# Substitutions in an antibody Fv against a bacterial nucleotidyltransferase

Target nucleotidyltransferase: MAARIPVDRARIAEFCRRHHIRRLALFGSVLRDDFRPDSDVDVLVEFEPGRTPGLAFFSMQDELSELLGRRVDLNTPGDLSRYFRDEVLREAENQYVAA

Starting Fv: VH: EVQLVESGGGLVQPGRSLKLSCLASGSTSSLLSMKWIRQAPGKGLEWVASIYLHTGITYYADTVKGRFTISRDNARNTLYLQMTSLRSEDTALYYCAARGLSYPGERKDFWGPGTVVTVSS VL: EIVLTQSPTTMAASPGEKVTLNCLASSSVSYLTWYQQKSGASPKLWIYGTSNLASGVPNRFSGSGSGTSYSLAISSMEAEDVATYYCLHEHYGPRYTFGAGTKLELK

The predicted pose of the binder on its target:
Amino acid sequence: MAARIPVDRARIAEFCRRHHIRRLALFGSVLRDDFRPDSDVDVLVEFEPGRTPGLAFFSMQDELSELLGRRVDLNTPGDLSRYFRDEVLREAENQYVAA
Amino acid sequence: EVQLVESGGGLVQPGRSLKLSCLASGSTSSLLSMKWIRQAPGKGLEWVASIYLHTGITYYADTVKGRFTISRDNARNTLYLQMTSLRSEDTALYYCAARGLSYPGERKDFWGPGTVVTVSS
Amino acid sequence: EIVLTQSPTTMAASPGEKVTLNCLASSSVSYLTWYQQKSGASPKLWIYGTSNLASGVPNRFSGSGSGTSYSLAISSMEAEDVATYYCLHEHYGPRYTFGAGTKLELK
């Protein structure tokens, strides 16, 4: 499934390198037909080991929202409900994966 | 660092049009979004319109939707606000504001000094 | 649409007094932003993400809150703190919502 919003892969990659993100993916309604003009964008991020952001998590969510022009709901795998975690991880569409 | 300077304000009659400009200078490649925010005399701040520079997405306040158009010229580093069907309620100081790249735990906003629009008979 | 109600409309404080300015949202929001505006000047970002001080903001300022109730506090009033303070909810879609402001004066 393809994202239903514009995504600048080069800018996403630069964002991920600055914030020590090894994987950034989209999931949820942004990949489906029920995505609305006012929908939030669900984003999954995995950080480099030992580089969890602490206080910077809000800043990351805010900056990514500015990049996409849409409100971003930023998640780590641990933030996901255990009932849905495996499904989300399977359906997510990578926008950035570190080499 | 980014500097913003607005221009194009003035006295106009109701029903007329006016185009505001905001020239951005400095490290403008770091900008993420730009906005118009206005302040009527003796009143608070009111958001007018936004543009997100990397997606081209625009948003408008309900009070101006259909009458105002926000746009940018990246080659000239200039933000515009085209205002049509002006009303006395549009009388305000119009600020240009921008949001730049930030490092974790930091946020950078830039504001110009504003340009005055007076809509009066 | 979210409405932000700031209280009080005007407040006066003596030097050294603790000051608390309030912002009430009509429905739950995740965070709030505060701007300071001095007479004749452009607004300045003061507090973002509810509690993070912008660059150059003195440590006597703090922000707090959750849900519908948020506040900006000054632990010890100084003459330079005279300004109008606006709360702001930043949103994509229903856009930006400013409160009407609280004018802080020196007593």

The site comprises a helical stretch of the target bearing the acidic D62, E63 and E66, the following G69–R71 loop, and nearby R11, R18, H19 and F58. All structures and binding effects are computed rather than measured, and may be mistaken.

Numbering is sequential along each chain. Each variant is built on the running best, initially the starting Fv, and its substitutions are carried forward only where stated.

## 1. Heavy-chain L101Y

Heavy-chain L101, in CDR-H3, only grazes target R18 and E63. The binder carrying L101Y is predicted to outperform the starting Fv and becomes the running best. The tyrosine hydrogen-bonds to target D62 and lies against D62, E63 and E66. Its ring and hydroxyl probably reach a polar surface that leucine leaves mostly uncovered.

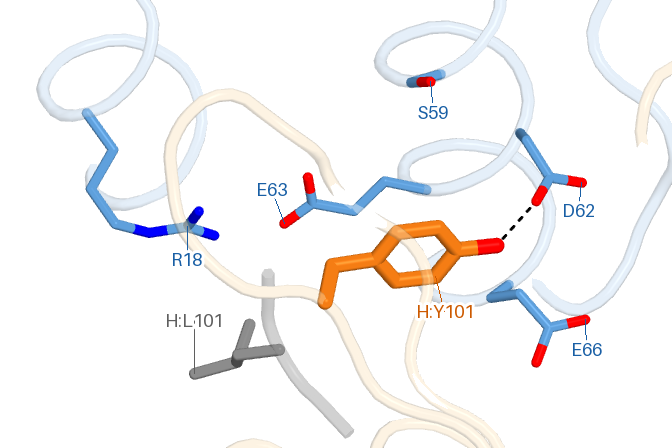
Heavy-chain L101Y near target D62, E63 and E66, with the old side chain gray, the new one orange and target residues blue. Throughout, dashed lines are the polar contacts of just the one model drawn; a bond that most other predictions lack is treated as absent in the text.

## 2. Heavy-chain Y59I/Y101R, light-chain G49A

Heavy-chain Y59, in CDR-H2, hydrogen-bonds to the target G69 backbone, heavy-chain Y101 covers the acidic helix, and light-chain G49, in CDR-L2, brushes target F58. This form is predicted to perform far worse than the running best. No reliable binding pose emerges. Losing the tyrosine contacts is a plausible cause, although no substitution is isolated.

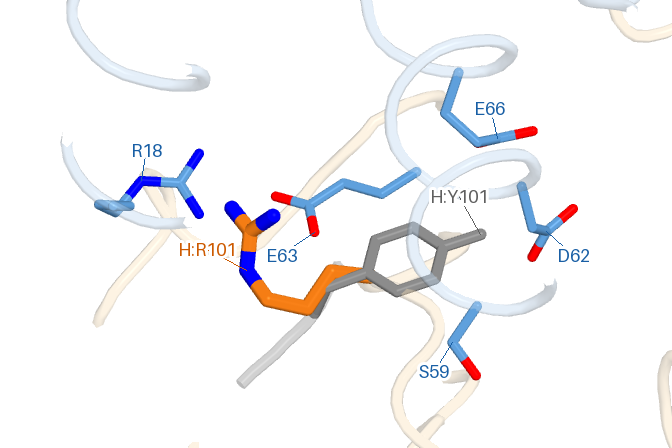
Heavy-chain Y101R in an overlay with target D62, E63 and E66.

## 3. Heavy-chain Y101K

Lysine replaces heavy-chain Y101, which contacts target D62, E63 and E66. In the prediction, the variant performs far worse than the running best, and its placement is uncertain. Positive charge apparently cannot replace the broad ring and its hydroxyl, even beside acidic residues.

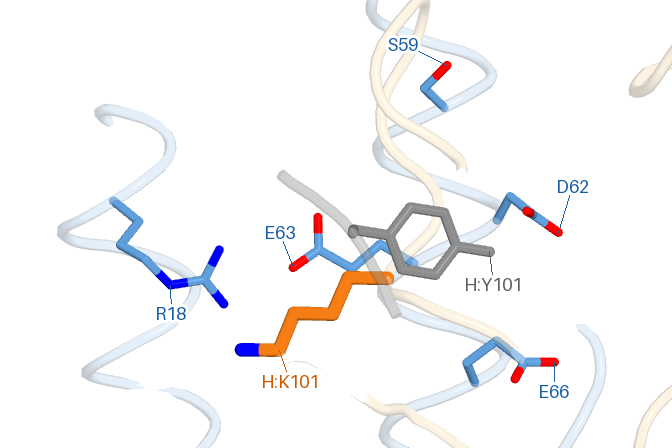
Heavy-chain Y101K in an overlay with target D62, E63 and E66.

## 4. Light-chain H91Y

Light-chain H91, in CDR-L3, rests against target R71. With H91Y introduced, predicted affinity holds about steady, and the running best is unchanged. The tyrosine makes no lasting target contact, suggesting that the histidine's packing contributes little here.

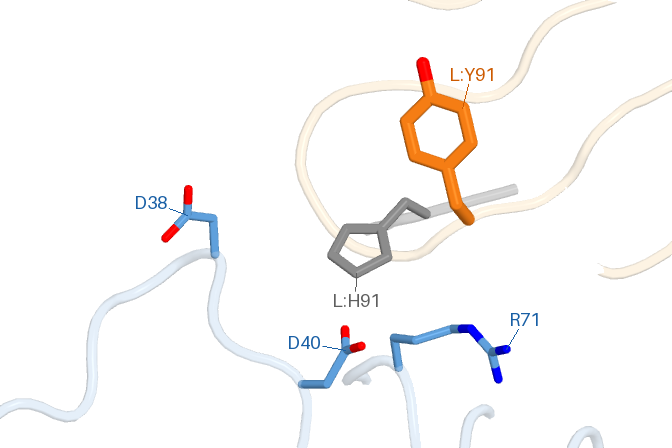
Light-chain H91Y with target D38, D40 and R71.

## 5. Heavy-chain S33G/Y52R/R99Y, light-chain Y31P

Target E66 receives a hydrogen bond from heavy-chain S33, packing from heavy-chain Y52 and a salt bridge from heavy-chain R99, while light-chain Y31 lies against target F58. The binder carrying these substitutions is predicted to underperform the running best by a wide margin. Its pose is unresolved. Dismantling the surroundings of target E66 may be responsible, but the individual effects cannot be separated.

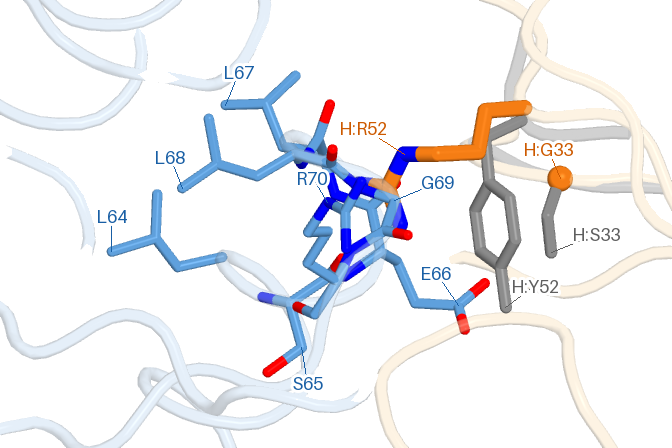
Heavy-chain S33G/Y52R in an overlay with target residues L64 to R70.

## 6. Heavy-chain S33T, light-chain G49A/R95K

Heavy-chain S33, in CDR-H1, hydrogen-bonds to target E66. Light-chain G49 skims target F58, and light-chain R95, in CDR-L3, has no persistent contact. This form is expected to perform worse than the running best, and it cannot be placed reliably. Threonine keeps the hydroxyl but adds a methyl group that might crowd target E66, though either light-chain change could also contribute.

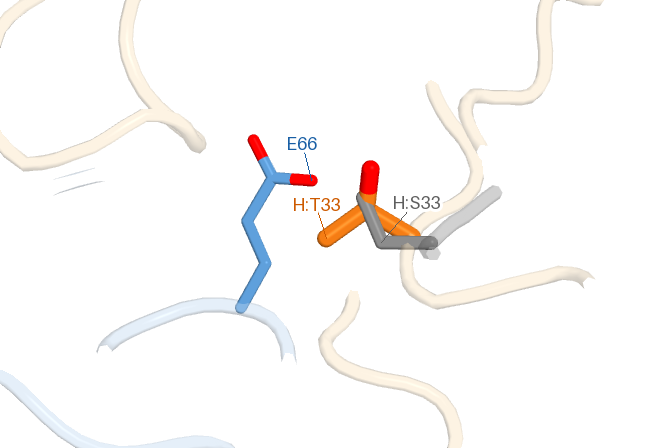
Heavy-chain S33T beside target E66.

## 7. Heavy-chain S33G

This substitution removes only the heavy-chain S33 side chain, a hydrogen-bond partner of target E66. The variant is predicted to perform far worse than the running best, with no dependable pose. Glycine lacks the hydroxyl and may also loosen CDR-H1.

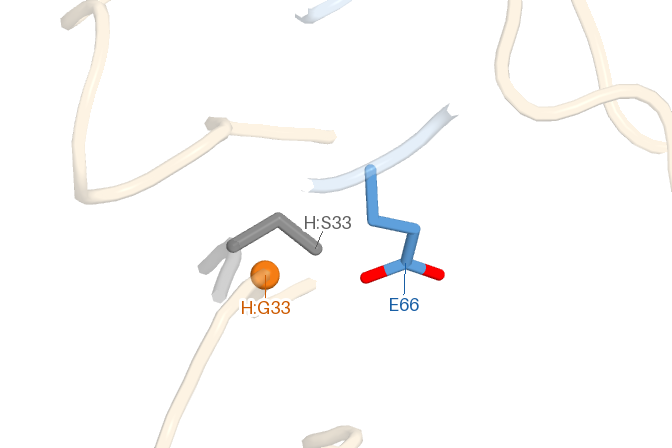
Heavy-chain S33G beside target E66.

## 8. Heavy-chain T55S

Heavy-chain T55, in CDR-H2, sits against target L68. With T55S introduced, computed affinity falls sharply from that of the running best, and the binding geometry is uncertain. Serine retains the hydroxyl, so the missing methyl group probably matters, either for packing against the leucine or for shaping the loop.

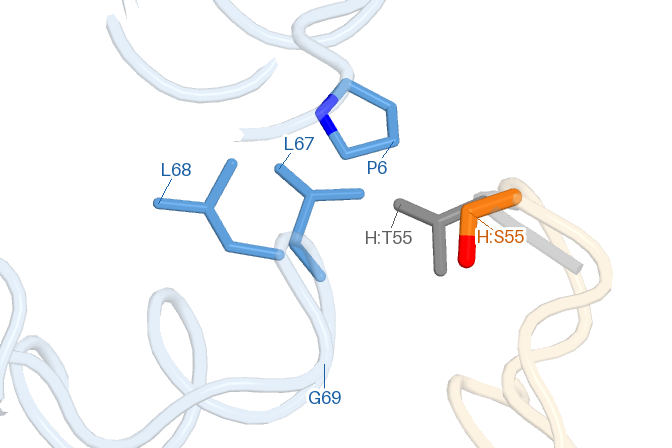
Heavy-chain T55S in an overlay with target P6, L67, L68 and G69.

## 9. Heavy-chain L32G

Heavy-chain L32, in CDR-H1, nestles against target E66 and L67. The binder carrying L32G is predicted to bind far less well than the running best. No clear pose is found. Removing the side chain likely leaves a gap along the helix.

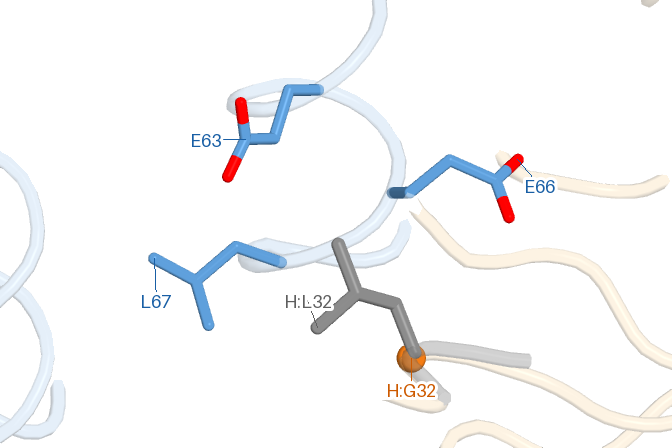
Heavy-chain L32G in an overlay with target E63, E66 and L67.

## 10. Heavy-chain Y52I, light-chain Y31G/G49K

Heavy-chain Y52, in CDR-H2, covers target E66 and G69. Light-chain Y31 leans on target F58, which light-chain G49 only grazes. This form is modelled as performing far worse than the running best, without a settled orientation. Lost aromatic packing or crowding by the lysine could each account for this.

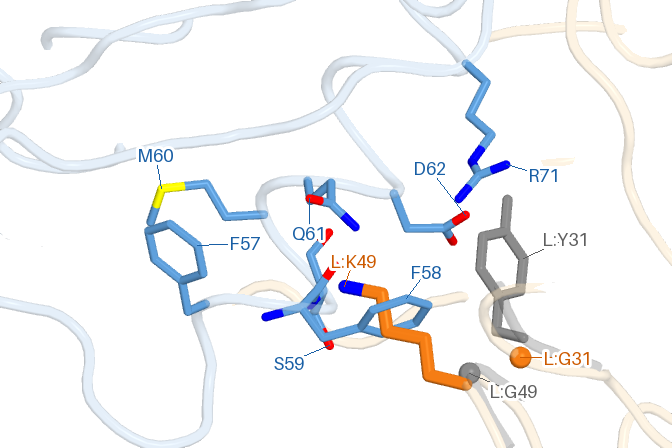
Light-chain Y31G/G49K in an overlay with target F57 to D62 and R71.

## 11. Light-chain Y31R/H91F/R95L

Light-chain Y31, in CDR-L1, contacts target F58, light-chain H91 contacts target R71, and light-chain R95 has no stable target partner. The variant is predicted to perform better than the running best and replaces it.

Light-chain R31 forms a salt bridge with target D62, light-chain F91 keeps the packing against target R71, and light-chain L95 remains unengaged. Heavy-chain K35 gains a salt bridge with target E66, against which heavy-chain S33 now packs. Heavy-chain T55 gains a hydrogen bond to the target L68 backbone, while heavy-chain Y101 loses its bond to target D62. Better charge pairing with the helix is a likely explanation, but the gain belongs to the substitutions jointly.

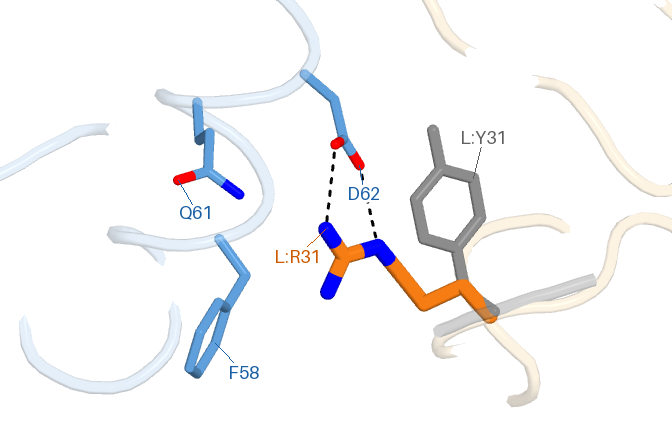
Light-chain Y31R in an overlay with target F58, Q61 and D62.

## 12. Heavy-chain L32M/Y59V, light-chain F91H/Y92F

Heavy-chain L32 touches target E66 and L67, and heavy-chain Y59 bonds to the target G69 backbone. Light-chain F91 and Y92 meet target R71 and S65, respectively. With these substitutions introduced, predicted affinity drops far below that of the running best. The new contacts cannot be assigned. Valine cannot supply the tyrosine's hydrogen bond, which is one possible cause among several.

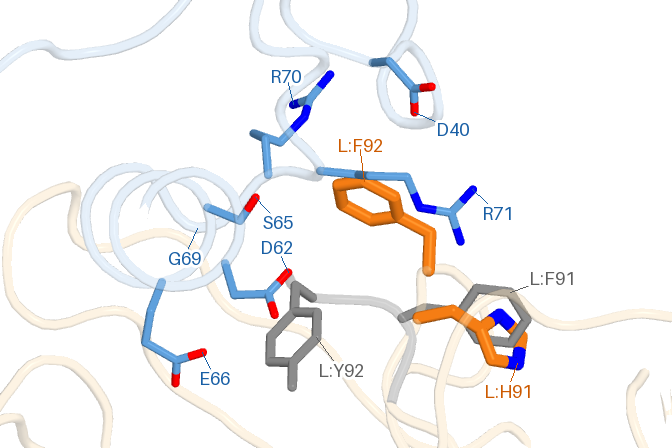
Light-chain F91H/Y92F in an overlay with target D62, S65, E66 and R71.

## 13. Heavy-chain Y52S

The ring of heavy-chain Y52 lies over target E66 and G69. The binder carrying Y52S is predicted to underperform the running best greatly and has no well-defined pose. Serine is probably too short to cover the end of the helix, where glycine lets a flat ring approach closely.

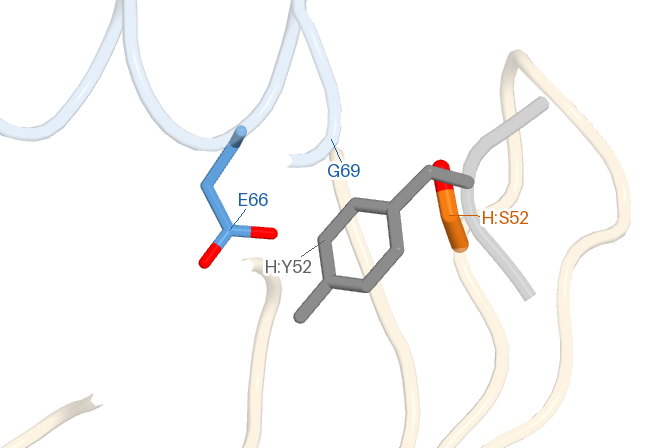
Heavy-chain Y52S beside target E66 and G69.

## 14. Heavy-chain L32R

Arginine replaces heavy-chain L32 next to target E66 and L67. This form is expected to perform far worse than the running best, and its position on the target is unclear. Together with L32G, this suggests a need for fitted hydrophobic packing, which a possible charge pair does not replace.

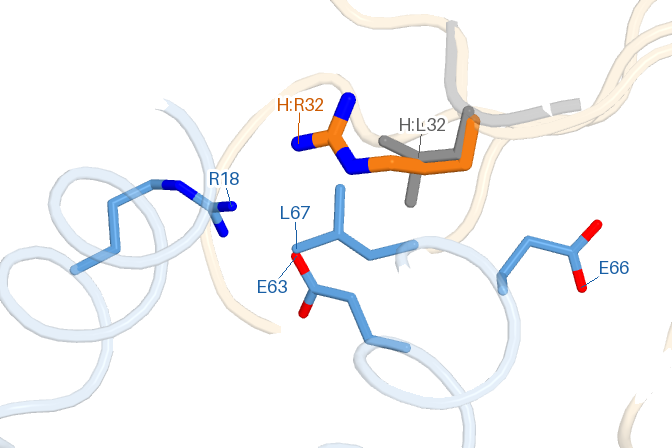
Heavy-chain L32R in an overlay with target R18, E63, E66 and L67.

## 15. Heavy-chain L32W/Y52K/H54D/T55Y

Heavy-chain L32 and Y52 both contact target E66, and heavy-chain H54 meets target R11 and L67. Heavy-chain T55 touches target P6 and L68 and bonds to the latter's backbone. In the prediction, the variant performs far worse than the running best. No trustworthy pose results. Added bulk and altered charge may both disturb this patch, and no single cause can be identified.

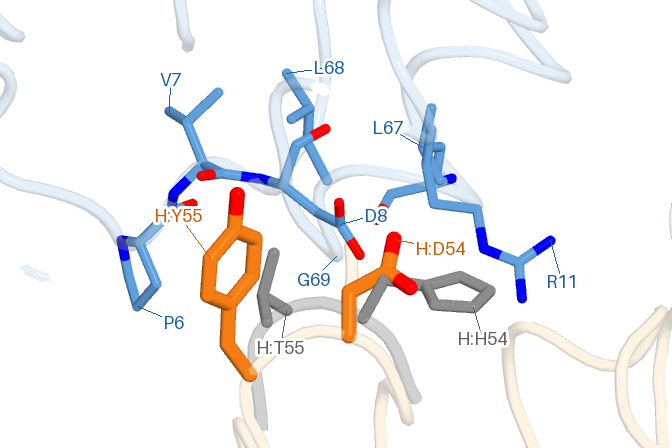
Heavy-chain H54D/T55Y in an overlay with target P6, D8, R11, L67 and L68.

## 16. Heavy-chain P104Y

Heavy-chain P104, in CDR-H3, makes only glancing contact with target H19. With P104Y introduced, predicted affinity rises, and this variant becomes the running best. The tyrosine has no consistent target contact, so direct packing does not explain the gain. Heavy-chain Y103 acquires a backbone hydrogen bond to target R18, and light-chain R31 adds packing against target D62. Removing proline may allow the loop to settle differently.

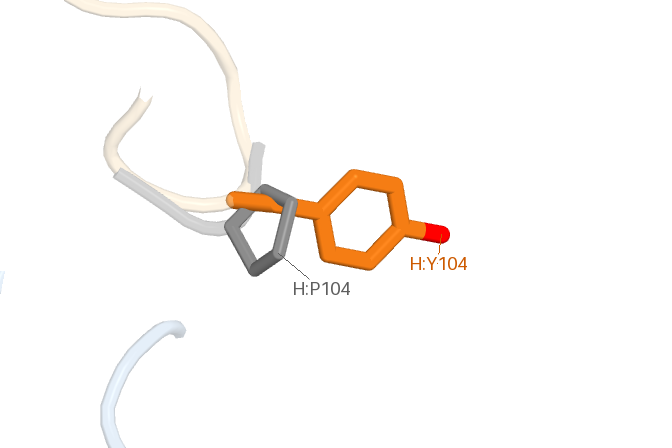
Heavy-chain P104Y, with no target residue close enough to be drawn.

## 17. Heavy-chain T58I/S102G/D109E, light-chain Y92H

Heavy-chain T58 (CDR-H2) and D109 (CDR-H3) lack lasting target contacts, and heavy-chain S102 brushes target R18. Light-chain Y92, in CDR-L3, lies against target D62, S65 and E66 and shares a backbone hydrogen bond with target R71. The binder carrying these substitutions is predicted to outperform the running best, and all are kept.

The heavy-chain G102 backbone now hydrogen-bonds to target R18, and heavy-chain R107 gains a salt bridge with target D62. Light-chain H92 only skims target R71, and light-chain E90 comes near the like-charged target E66. The CDR-H3 gains may outweigh these apparent costs, though no substitution can be credited alone.

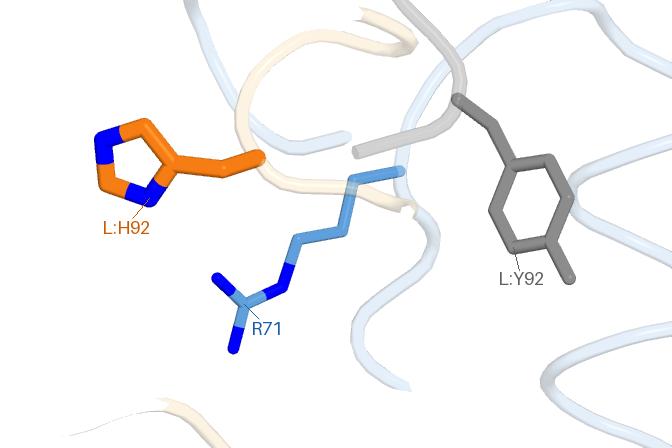
Light-chain Y92H in an overlay with target R71.

## The best design and what the target favors

The overall best carries heavy-chain T58I/L101Y/S102G/P104Y/D109E and light-chain Y31R/H91F/Y92H/R95L. It is predicted to bind far better than the starting Fv, with a confidently modelled interface.

Final Fv: VH: EVQLVESGGGLVQPGRSLKLSCLASGSTSSLLSMKWIRQAPGKGLEWVASIYLHTGIIYYADTVKGRFTISRDNARNTLYLQMTSLRSEDTALYYCAARGYGYYGERKEFWGPGTVVTVSS VL: EIVLTQSPTTMAASPGEKVTLNCLASSSVSRLTWYQQKSGASPKLWIYGTSNLASGVPNRFSGSGSGTSYSLAISSMEAEDVATYYCLHEFHGPLYTFGAGTKLELK

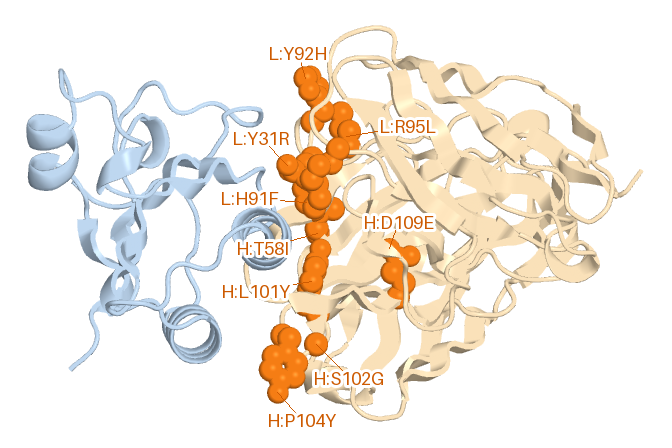
The whole final complex, with the target pale blue, the binder pale orange and side chains that differ from the start as orange spheres.

The predictions favor a binder that encloses target E66. In the heavy chain, this calls for an aliphatic side chain at 32, a small hydroxyl at 33 and aromatic rings at 52 and 101, with K35 and R99 supplying salt bridges. Heavy-chain T55 and Y59 hold the target backbone at L68 and G69, and threonine is strongly preferred to serine at 55.

Around this core, the favored design pairs target D62 with light-chain R31 and heavy-chain R107, offers the CDR-H3 backbone to target R18, and sets light-chain F91 against target R71. These features arise mostly in combined variants, so their individual value is less certain. Tyrosine is favored over proline at heavy-chain 104, apparently indirectly.

The predictions argue against trimming heavy-chain L32, S33, Y52 or T55, and against exchanging heavy-chain L32 or Y101 for a basic residue. Positive charge appears to suit this acidic helix when the packing around target E66 stays intact.